The target is the Activator of Hsp90 ATPase AHSA1-like N-terminal domain-containing protein from Mesangiospermae.

Target sequence: MEEEKKKEGSYRYWVREATADAAPPPQPQKLTNNDVASNAPALGSLWNQAGTWEEKNITKWATDRLKELLVSVGSLQFSSGKAEIIDVNRCVGDAFLVTVRNKKRVGYTYELSLKVQGEWSFEEDTKKVKGSLDIPEFSFGELDDLEVNVKLSEDKELSQQLKQQVRLDMKQFLEPIRLKLGQFEQELKDR

Starting nanobody, numbered sequentially along its chain: QVQLQESGGGSVQAGGSLTLSCAASGYTVSKLIMGWFRQAPGKENEGVAAISSDGSETTYADSVKGRFTISRDNAKDTVYLRMNSLKPEDTAIYYCASARVFKGNGAARFYWGQGTQVTVSS

In silico complex, binder last:
Amino acid sequence: MEEEKKKEGSYRYWVREATADAAPPPQPQKLTNNDVASNAPALGSLWNQAGTWEEKNITKWATDRLKELLVSVGSLQFSSGKAEIIDVNRCVGDAFLVTVRNKKRVGYTYELSLKVQGEWSFEEDTKKVKGSLDIPEFSFGELDDLEVNVKLSEDKELSQQLKQQVRLDMKQFLEPIRLKLGQFEQELKDR
Amino acid sequence: QVQLQESGGGSVQAGGSLTLSCAASGYTVSKLIMGWFRQAPGKENEGVAAISSDGSETTYADSVKGRFTISRDNAKDTVYLRMNSLKPEDTAIYYCASARVFKGNGAARFYWGQGTQVTVSS
């Protein structure tokens, strides 16, 4: 257990990648018991305290877990059809933990797109439908304001009346999605 | 992911002016608080100026009030620091920074640029 190893690990997991840059990013100042970002503080207070807390980037876990949870929503039955979330096309963002006064705080922002397919009964026929559920922003603290945009593909054979019904039915995925995203947020907080 | 690119640094005589620019890219840039830090040789980072996401609120370090002005153009996702009446003490590396503050008990996330050198000679 060499002291050089401890210092290297403590500084940047034993790596000096920032020193090769002519203009390295600022180092965080020593942490204090200052309250940061827990209440929307005045702009000056926030800016003077920037970099005074410890952060842990957990984006890899968060991205993987979001994909699992969102696919686990599965299928819904509607009065004239059914649909299923079969994949997560887009899951781009980041997630992190910050420790302030021995209290963990979380943050995340993601763009999501879920691949959906289904079938609807229309005019004595069964029409197959493919599309996506797009969530332009999923961020901490904004789960109640979550919006889902329905986009349809391969819709040349679909009447406008069917398309409208499909969009209304697919919007019903909002609540099951919100529940899984709430589970994600709770799991993030419990780490 | 947010990326910040500074420009406009350089050398100037005391009493002169410079304007720094910082272009931001990434998702949700319009929700970012943006601003500037600086680090002089042998000194700790200090906050210089910041501006709210909609531009309606600004703040300045006491050492630069009245001399520096921060502004933003949200159509270009760019923040500016106009520095007038520059002094040798303003010599530093200036870092653009941005912050996303989440509702409720969420943490803030800060993103940092690579910095641009400002040198003020007497």
């Amino acid at each position: 257990m060499e002291e050089e190893k401890k210092k290297e690990g403590s500084y940047r997991y034993w790596v000096r990648e920032a020193t090769a840059d002519a203009a390295p990013p600022p180092q965080p100042q020593k942490l204090t018991n200052n309250d940061v970002a827990s209440n929307a503080p005045a702009l000056g207070s926030l800016w003077n305290q920037a970099g005074t807390w410890e952060e842990k980037n957990i984006t890899k876990w968060a991205t993987d877990r979001l994909k699992e949870l969102l696919v686990s929503v599965g299928s819904l039955q509607f009065s004239s059809g059914k649909a299923e979330i079969i994949d997560v096309n887009r899951c781009v963002g980041d997630a992190f933990l910050v420790t302030v006064r021995n209290k963990k705080r979380v943050g995340y922002t993601y763009e999501l797109s879920l691949k959906v397919q289904g079938e609807w009964s229309f005019e004595e026929d069964t029409k197959k439908v493919k599309g996506s559920l797009d969530i332009p922003e999923f961020s901490f603290g904004e789960l109640d304001d979550l919006e889902v945009n329905v986009k349809l593909s391969e819709d040349k054979e679909l009447s406008q009346q069917l398309k409208q019904q499909v969009r209304l039915d697919m919007k019903q995925f909002l609540e099951p999605i919100r529940l899984k995203l709430g589970q994600f947020e709770q799991e993030l907080k419990d780490r | 992911q947010v990326q910040l690119q500074e420009s406009g640094g350089g050398s100037v005589q005391a009493g002169g002016s410079l304007t720094l620019s910082c272009a931001a890219s990434g998702y949700t840039v319009s929700k970012l608080i943006m601003g500037w830090f600086r680090q002089a040789p042998g000194k700790e980072n200090e906050g210089v100026a910041a501006i709210s996401s909609d531009g309606s609120e600004t703040t300045y370090a006491d050492s630069v009030k009245g001399r520096f002005t921060i502004s933003r153009d949200n159509a270009k996702d760019t923040v500016y620091l106009r520095m007038n009446s520059l002094k040798p003490e303003d010599t530093a590396i200036y870092y653009c920074a941005s912050a996303r503050v989440f509702k409720g008990n969420g943490a803030a996330r800060f993103y940092w640029g690579q910095g641009t050198q400002v040198t003020v000679s007497s």

All structures and binding effects here are computed, not measured.

Do T28S, M34R and F102Y together affect how the binder binds the target?

Prediction: They seem to, with much stronger modelled binding. In CDR3, Tyr102 keeps most of phenylalanine's packing, including against target Phe96, Tyr108 and Phe140, and adds a hydrogen bond to target Thr109. In CDR1, Ser28 hydrogen-bonds to target Glu137, where threonine only packed, and through its backbone to target Glu111. Binder residue 34 grazes target Trp47 before and after. The new bonds plausibly help, though no swap is isolated. This design becomes the baseline.

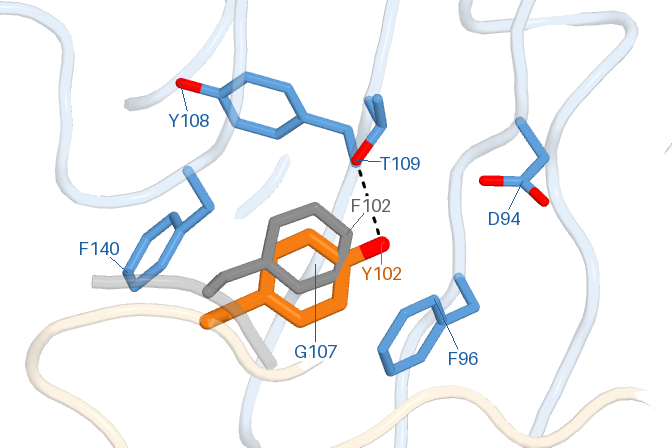
F102Y is overlaid on the new pose, with the old side chain gray, the new one orange and target residues, including Phe96, Thr109 and Phe140, blue. Dashes in these pictures mark polar contacts in a single prediction; only those that persist from model to model count as bonds in the text.

Are R34S and A107K likely to make the binder stickier toward the target?

Prediction: No, likely far less sticky, and no reliable bound arrangement emerges. Baseline Arg34 and Ala107 only brush target Trp47 and Arg105, respectively. A long lysine could crowd the CDR3 loop, but that is conjecture. The baseline stays.

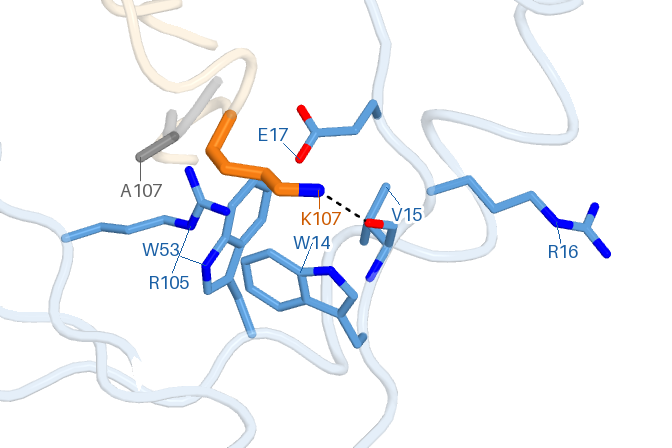
A107K is shown with target Trp14, Arg16, Trp53 and Arg105.

What's the verdict on A108P?

Prediction: Favourable, as computed binding improves. This CDR3 position rests against target Trp53 as either alanine or proline. As the pose adjusts, binder Tyr102 gains a hydrogen bond to the backbone of target Tyr108, and binder Gly106 one to target Arg105, although binder Asn105 loses contacts. Proline restricts the backbone and may hold the loop in a useful shape. It joins the baseline.

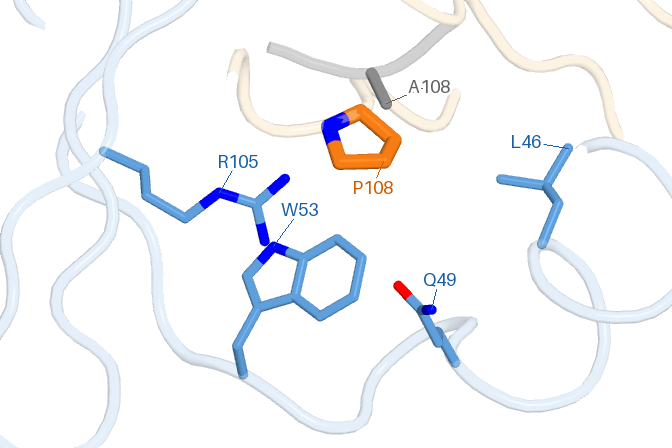
A108P is shown with target Leu46, Trp53 and Arg105.

Tell me whether Y102F with P108A affects binding.

Prediction: It seems to, and binding is expected to weaken. Binder Phe102 lacks the hydroxyl and loses the hydrogen bonds to target Tyr108 and Thr109, while Ala108 still meets target Trp53. Binder Ser28 also loses its hydrogen bonds. Lost polar contacts and a looser loop may both contribute. Neither swap is kept.

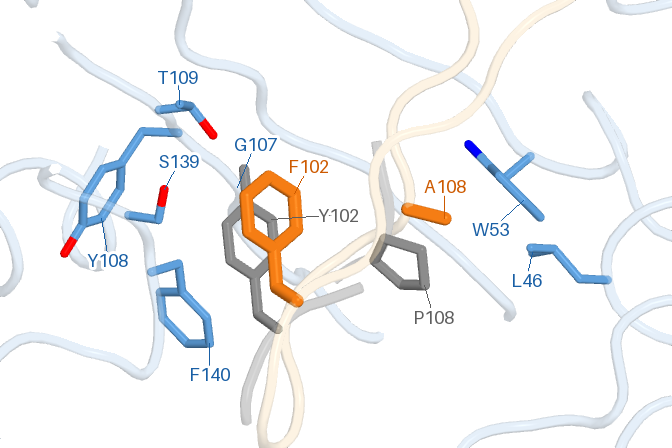
Y102F and P108A are shown with target Trp53, Tyr108, Thr109 and Phe140.

Is pairing R34Y with Y102F likely to tighten the binder's hold?

Prediction: No, the predicted hold is much weaker. Binder Phe102 retains the ring's packing but again forfeits the bonds to target Tyr108 and Thr109. Binder Tyr34, like arginine, hardly reaches target Trp47. This step and the previous one suggest that the hydroxyl matters, though neither tests it alone. The baseline stands.

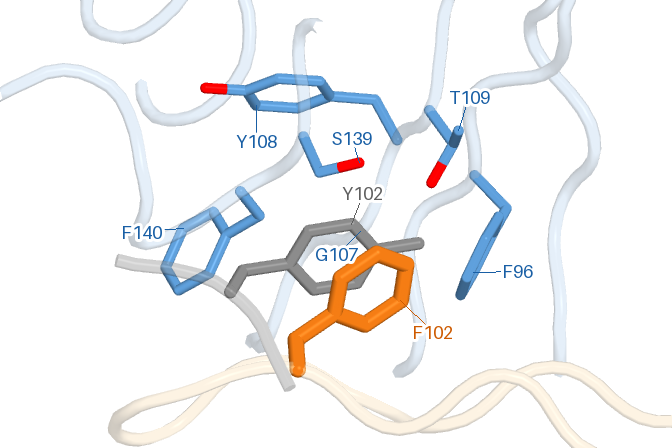
Y102F is shown with target Phe96, Tyr108, Thr109 and Phe140.

What's the verdict on R109E?

Prediction: Unfavourable, with far weaker modelled binding. Arg109 in CDR3 forms salt bridges with target Glu55 and Asp94. Glutamate still lies against target Phe96 but makes neither bridge. Because this swap comes alone, it is good evidence that this acidic patch prefers a positive partner. Arg109 stays.

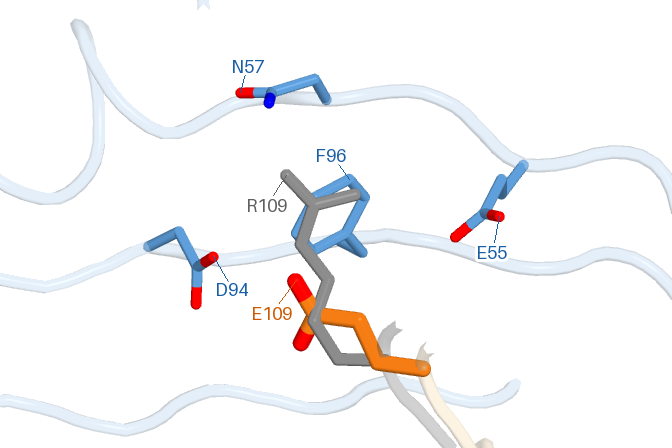
R109E is shown with target Glu55, Asp94 and Phe96.

Do A97S, A107L and R109Q, all in CDR3, change binding?

Prediction: They appear to, with computed binding falling sharply. Binder Gln109 hydrogen-bonds to target Glu55 but cannot make arginine's salt bridges. Binder Leu107 reaches target Trp53 yet loses alanine's backbone bond to target Val106, while binder Ser97 adds a hydrogen bond to the existing contact with target Trp47. The lost charge is a likely contributor, given R109E. None of these swaps carries forward.

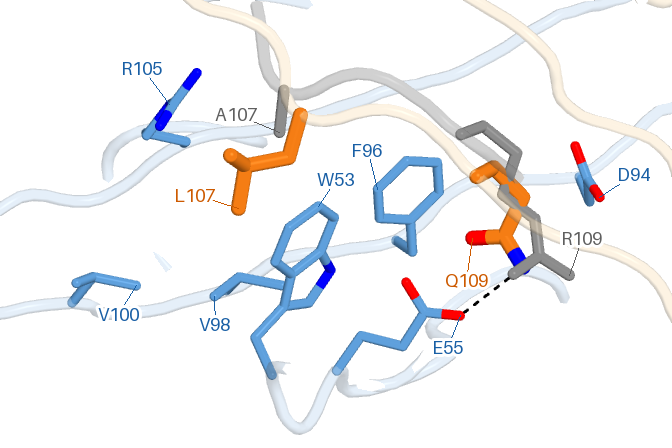
A107L and R109Q are shown with target Trp53, Glu55, Asp94 and Arg105.

Are K31R and P108W likely to make the binder stickier?

Prediction: No, it is expected to be less sticky. Arg31 in CDR1 keeps lysine's salt bridge to target Glu137 and adds one to Glu142. Binder Trp108 touches target Trp53 as proline does, but binder Gly106 loses its backbone bond to target Arg105. Giving up proline's restraint may outweigh the added bridge, consistent with proline also beating alanine here. The baseline is unchanged.

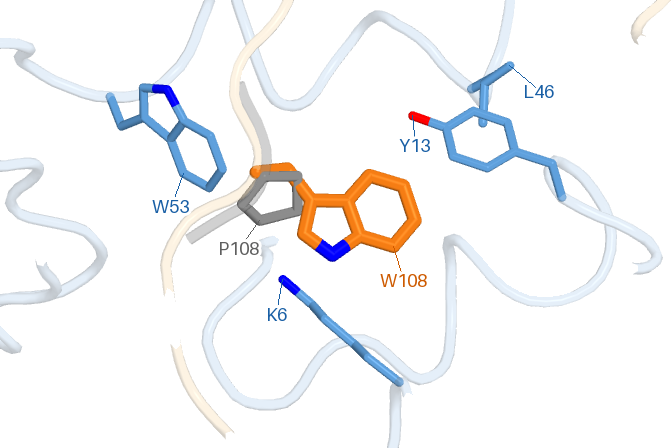
P108W is overlaid on the new pose, with target Tyr13, Leu46 and Trp53.

How does the combination of Y102S, A107E and F110V fare?

Prediction: Very unfavourably, with no dependable model of the complex. In the baseline's CDR3, Tyr102 lies against target Phe96 and Phe140, Ala107 against target Val98 and Arg105, and Phe110 against target Leu46, Ala50 and Trp53. Removing two aromatic rings probably sacrifices much of that packing, though the effects cannot be separated. All three swaps are dropped.

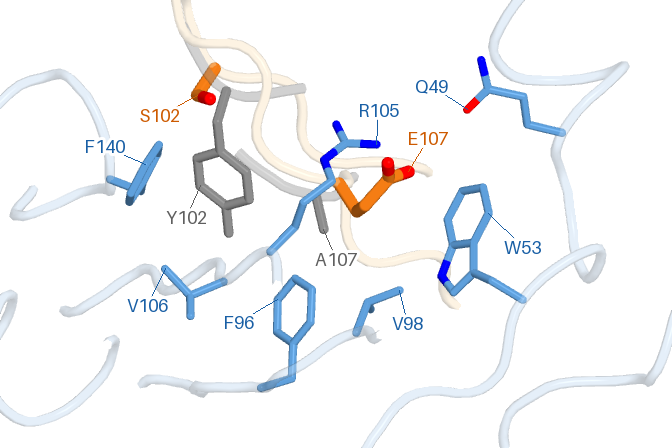
A107E and Y102S are overlaid on the earlier pose, with target Phe96, Val98, Arg105 and Phe140.

Tell me whether Y102E, N105G and P108A affect binding.

Prediction: They seem to, as expected binding drops steeply and the binder's placement becomes uncertain. Glutamate puts a charge where the ring of binder Tyr102 meets aromatic target residues. Replacing binder Asn105, whose backbone bonds to target Arg105, and Pro108, beside target Trp53, may also slacken CDR3. The baseline holds.

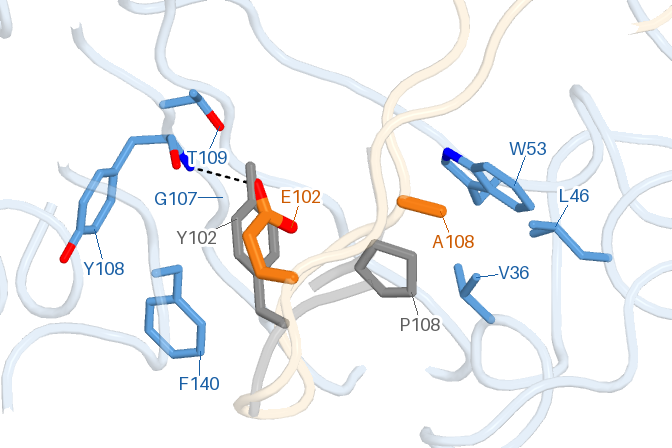
Y102E and P108A are shown with target Trp53, Tyr108, Thr109 and Phe140.

Would E57Q and G104A make the binder stickier?

Prediction: Yes, likely stickier. Neither original residue has a lasting contact with the target. Now Gln57 in CDR2 skims target Leu43, and Ala104 in CDR3 settles against target Phe140. Binder Asn105 also regains contact with Phe140 and a hydrogen bond to the backbone of target Val106, while binder Lys103 loses some packing. The added methyl may suit the aromatic surface, but either swap could be responsible. Both enter the baseline.

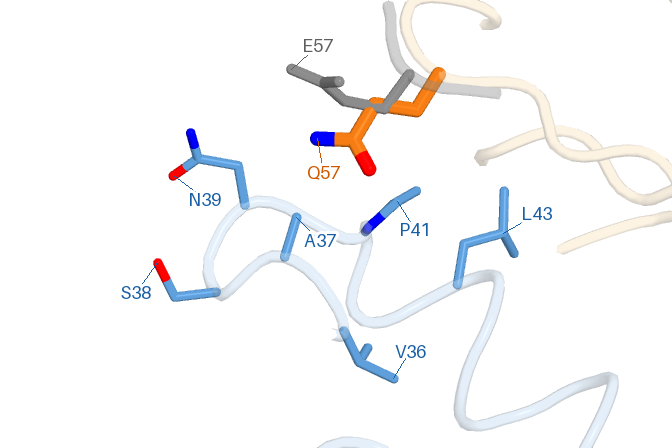
E57Q is shown with target Asn39, Pro41 and Leu43.

What's the verdict on R34I, F110L and Y111K?

Prediction: Strongly unfavourable, and no trustworthy pose results. In the baseline's CDR3, Phe110 sits against target Leu46 and Trp47, and Tyr111 touches and hydrogen-bonds to target Asp94. Binder Arg34 makes only glancing contact. Lysine could in principle pair with Asp94, but losing both rings may cost more. The swaps are discarded.

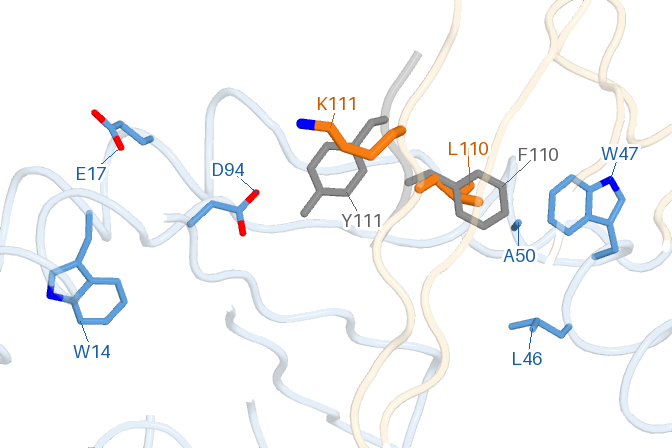
F110L and Y111K are shown with target Leu46, Trp47 and Asp94.

Does S52N affect how the binder binds?

Prediction: It seems to, with much weaker computed binding. This CDR2 position only grazes target Leu43 as either residue, so its own contacts do not explain the drop. The pose moves, and binder Asn105 loses its hold on target Arg105, Val106 and Phe140 while other contacts form, suggesting an indirect effect. Ser52 stays.

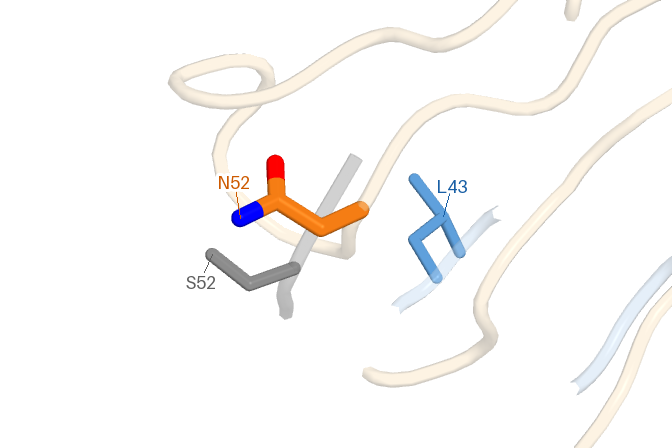
S52N is shown with target Leu43.

Are Y27S, Y102T and F110W likely to strengthen the binder's grip?

Prediction: No, the expected grip is far weaker, with no convincing bound structure. Baseline Tyr27 in CDR1 lies across target Val92, Gly93 and Glu111 and hydrogen-bonds to Asp94. Serine and threonine keep a hydroxyl but lack the reach and surface of binder Tyr27 and Tyr102, while binder Trp110 may crowd target Leu46 and Trp47. Any of these could contribute, and none is kept.

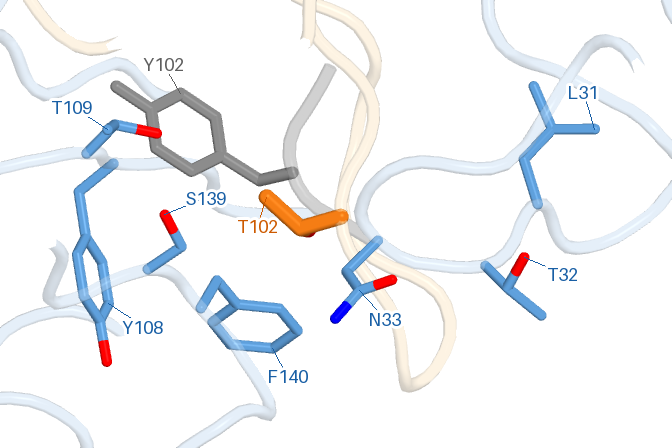
Y102T is shown with target Tyr108, Thr109 and Phe140.

What's the verdict on T59N, N105R and F110Q?

Prediction: Unfavourable, with far weaker modelled binding in a different pose. Residue 59 in CDR2 leaves target Leu43 and Gly44 for Ser10 and Tyr11. In CDR3, residue 110 leaves target Leu46 and Trp47 and merely brushes Ala18. The binder's new Arg105 loses asparagine's hydrogen bonds and sits near the target's own Lys103 and Arg105. Charge repulsion and lost hydrophobic packing are both plausible causes. The baseline remains.

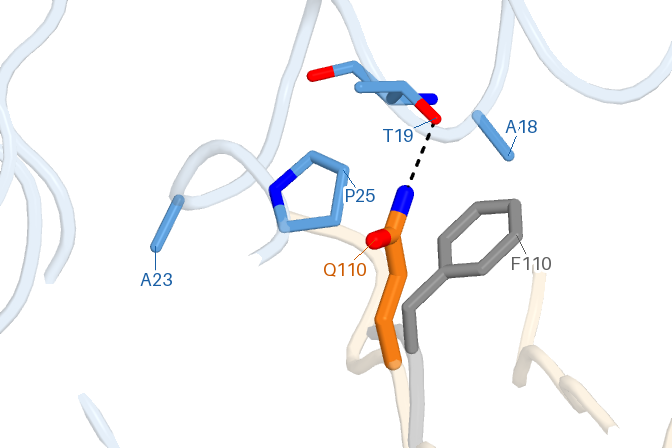
F110Q is overlaid on the new pose, with target Ala18, Thr19 and Pro25.

The best design carries T28S, M34R, E57Q, F102Y, G104A and A108P. It has a confidently modelled interface and is predicted to bind far better than the starting nanobody.

Final sequence: QVQLQESGGGSVQAGGSLTLSCAASGYSVSKLIRGWFRQAPGKENEGVAAISSDGSQTTYADSVKGRFTISRDNAKDTVYLRMNSLKPEDTAIYYCASARVYKANGAPRFYWGQGTQVTVSS

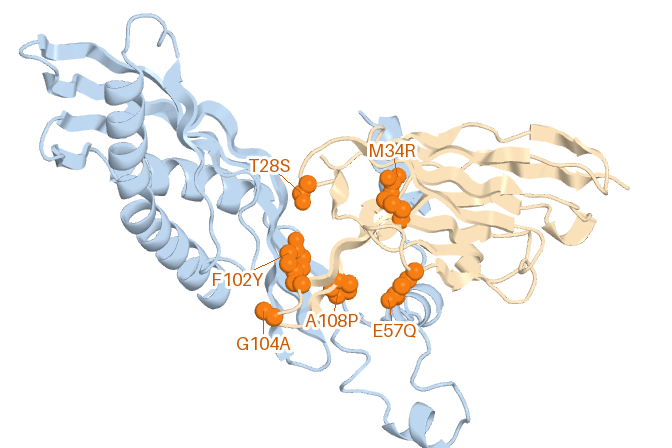
The whole final complex shows the target in pale blue, the binder in pale orange and the side chains that differ from the start as orange spheres.

The predictions favour a binder that engages this target largely through CDR3. Single swaps support arginine at 109, facing target Glu55 and Asp94, and proline at 108, beside target Trp53. In CDR2, they favour serine over asparagine at 52.

Combined swaps point, less directly, to tyrosine at binder position 102, where it can both pack against target Phe96 and Phe140 and hydrogen-bond to Tyr108 and Thr109. They also favour keeping binder Phe110 against target Leu46 and Trp47, binder Tyr27 and Tyr111 at target Asp94, and binder Ser28 and Lys31 at target Glu137. Small alanines at 104 and 107 and a hydrogen-bonding Asn105 complete the preferred loop.

The changes to avoid, by these predictions, are removing the positive charge at 109, replacing the proline at 108, stripping the aromatic rings, and putting bulky or charged residues at 105 or 107. An extra salt bridge or hydrogen bond does not ensure better predicted binding when these features are lost in the same step.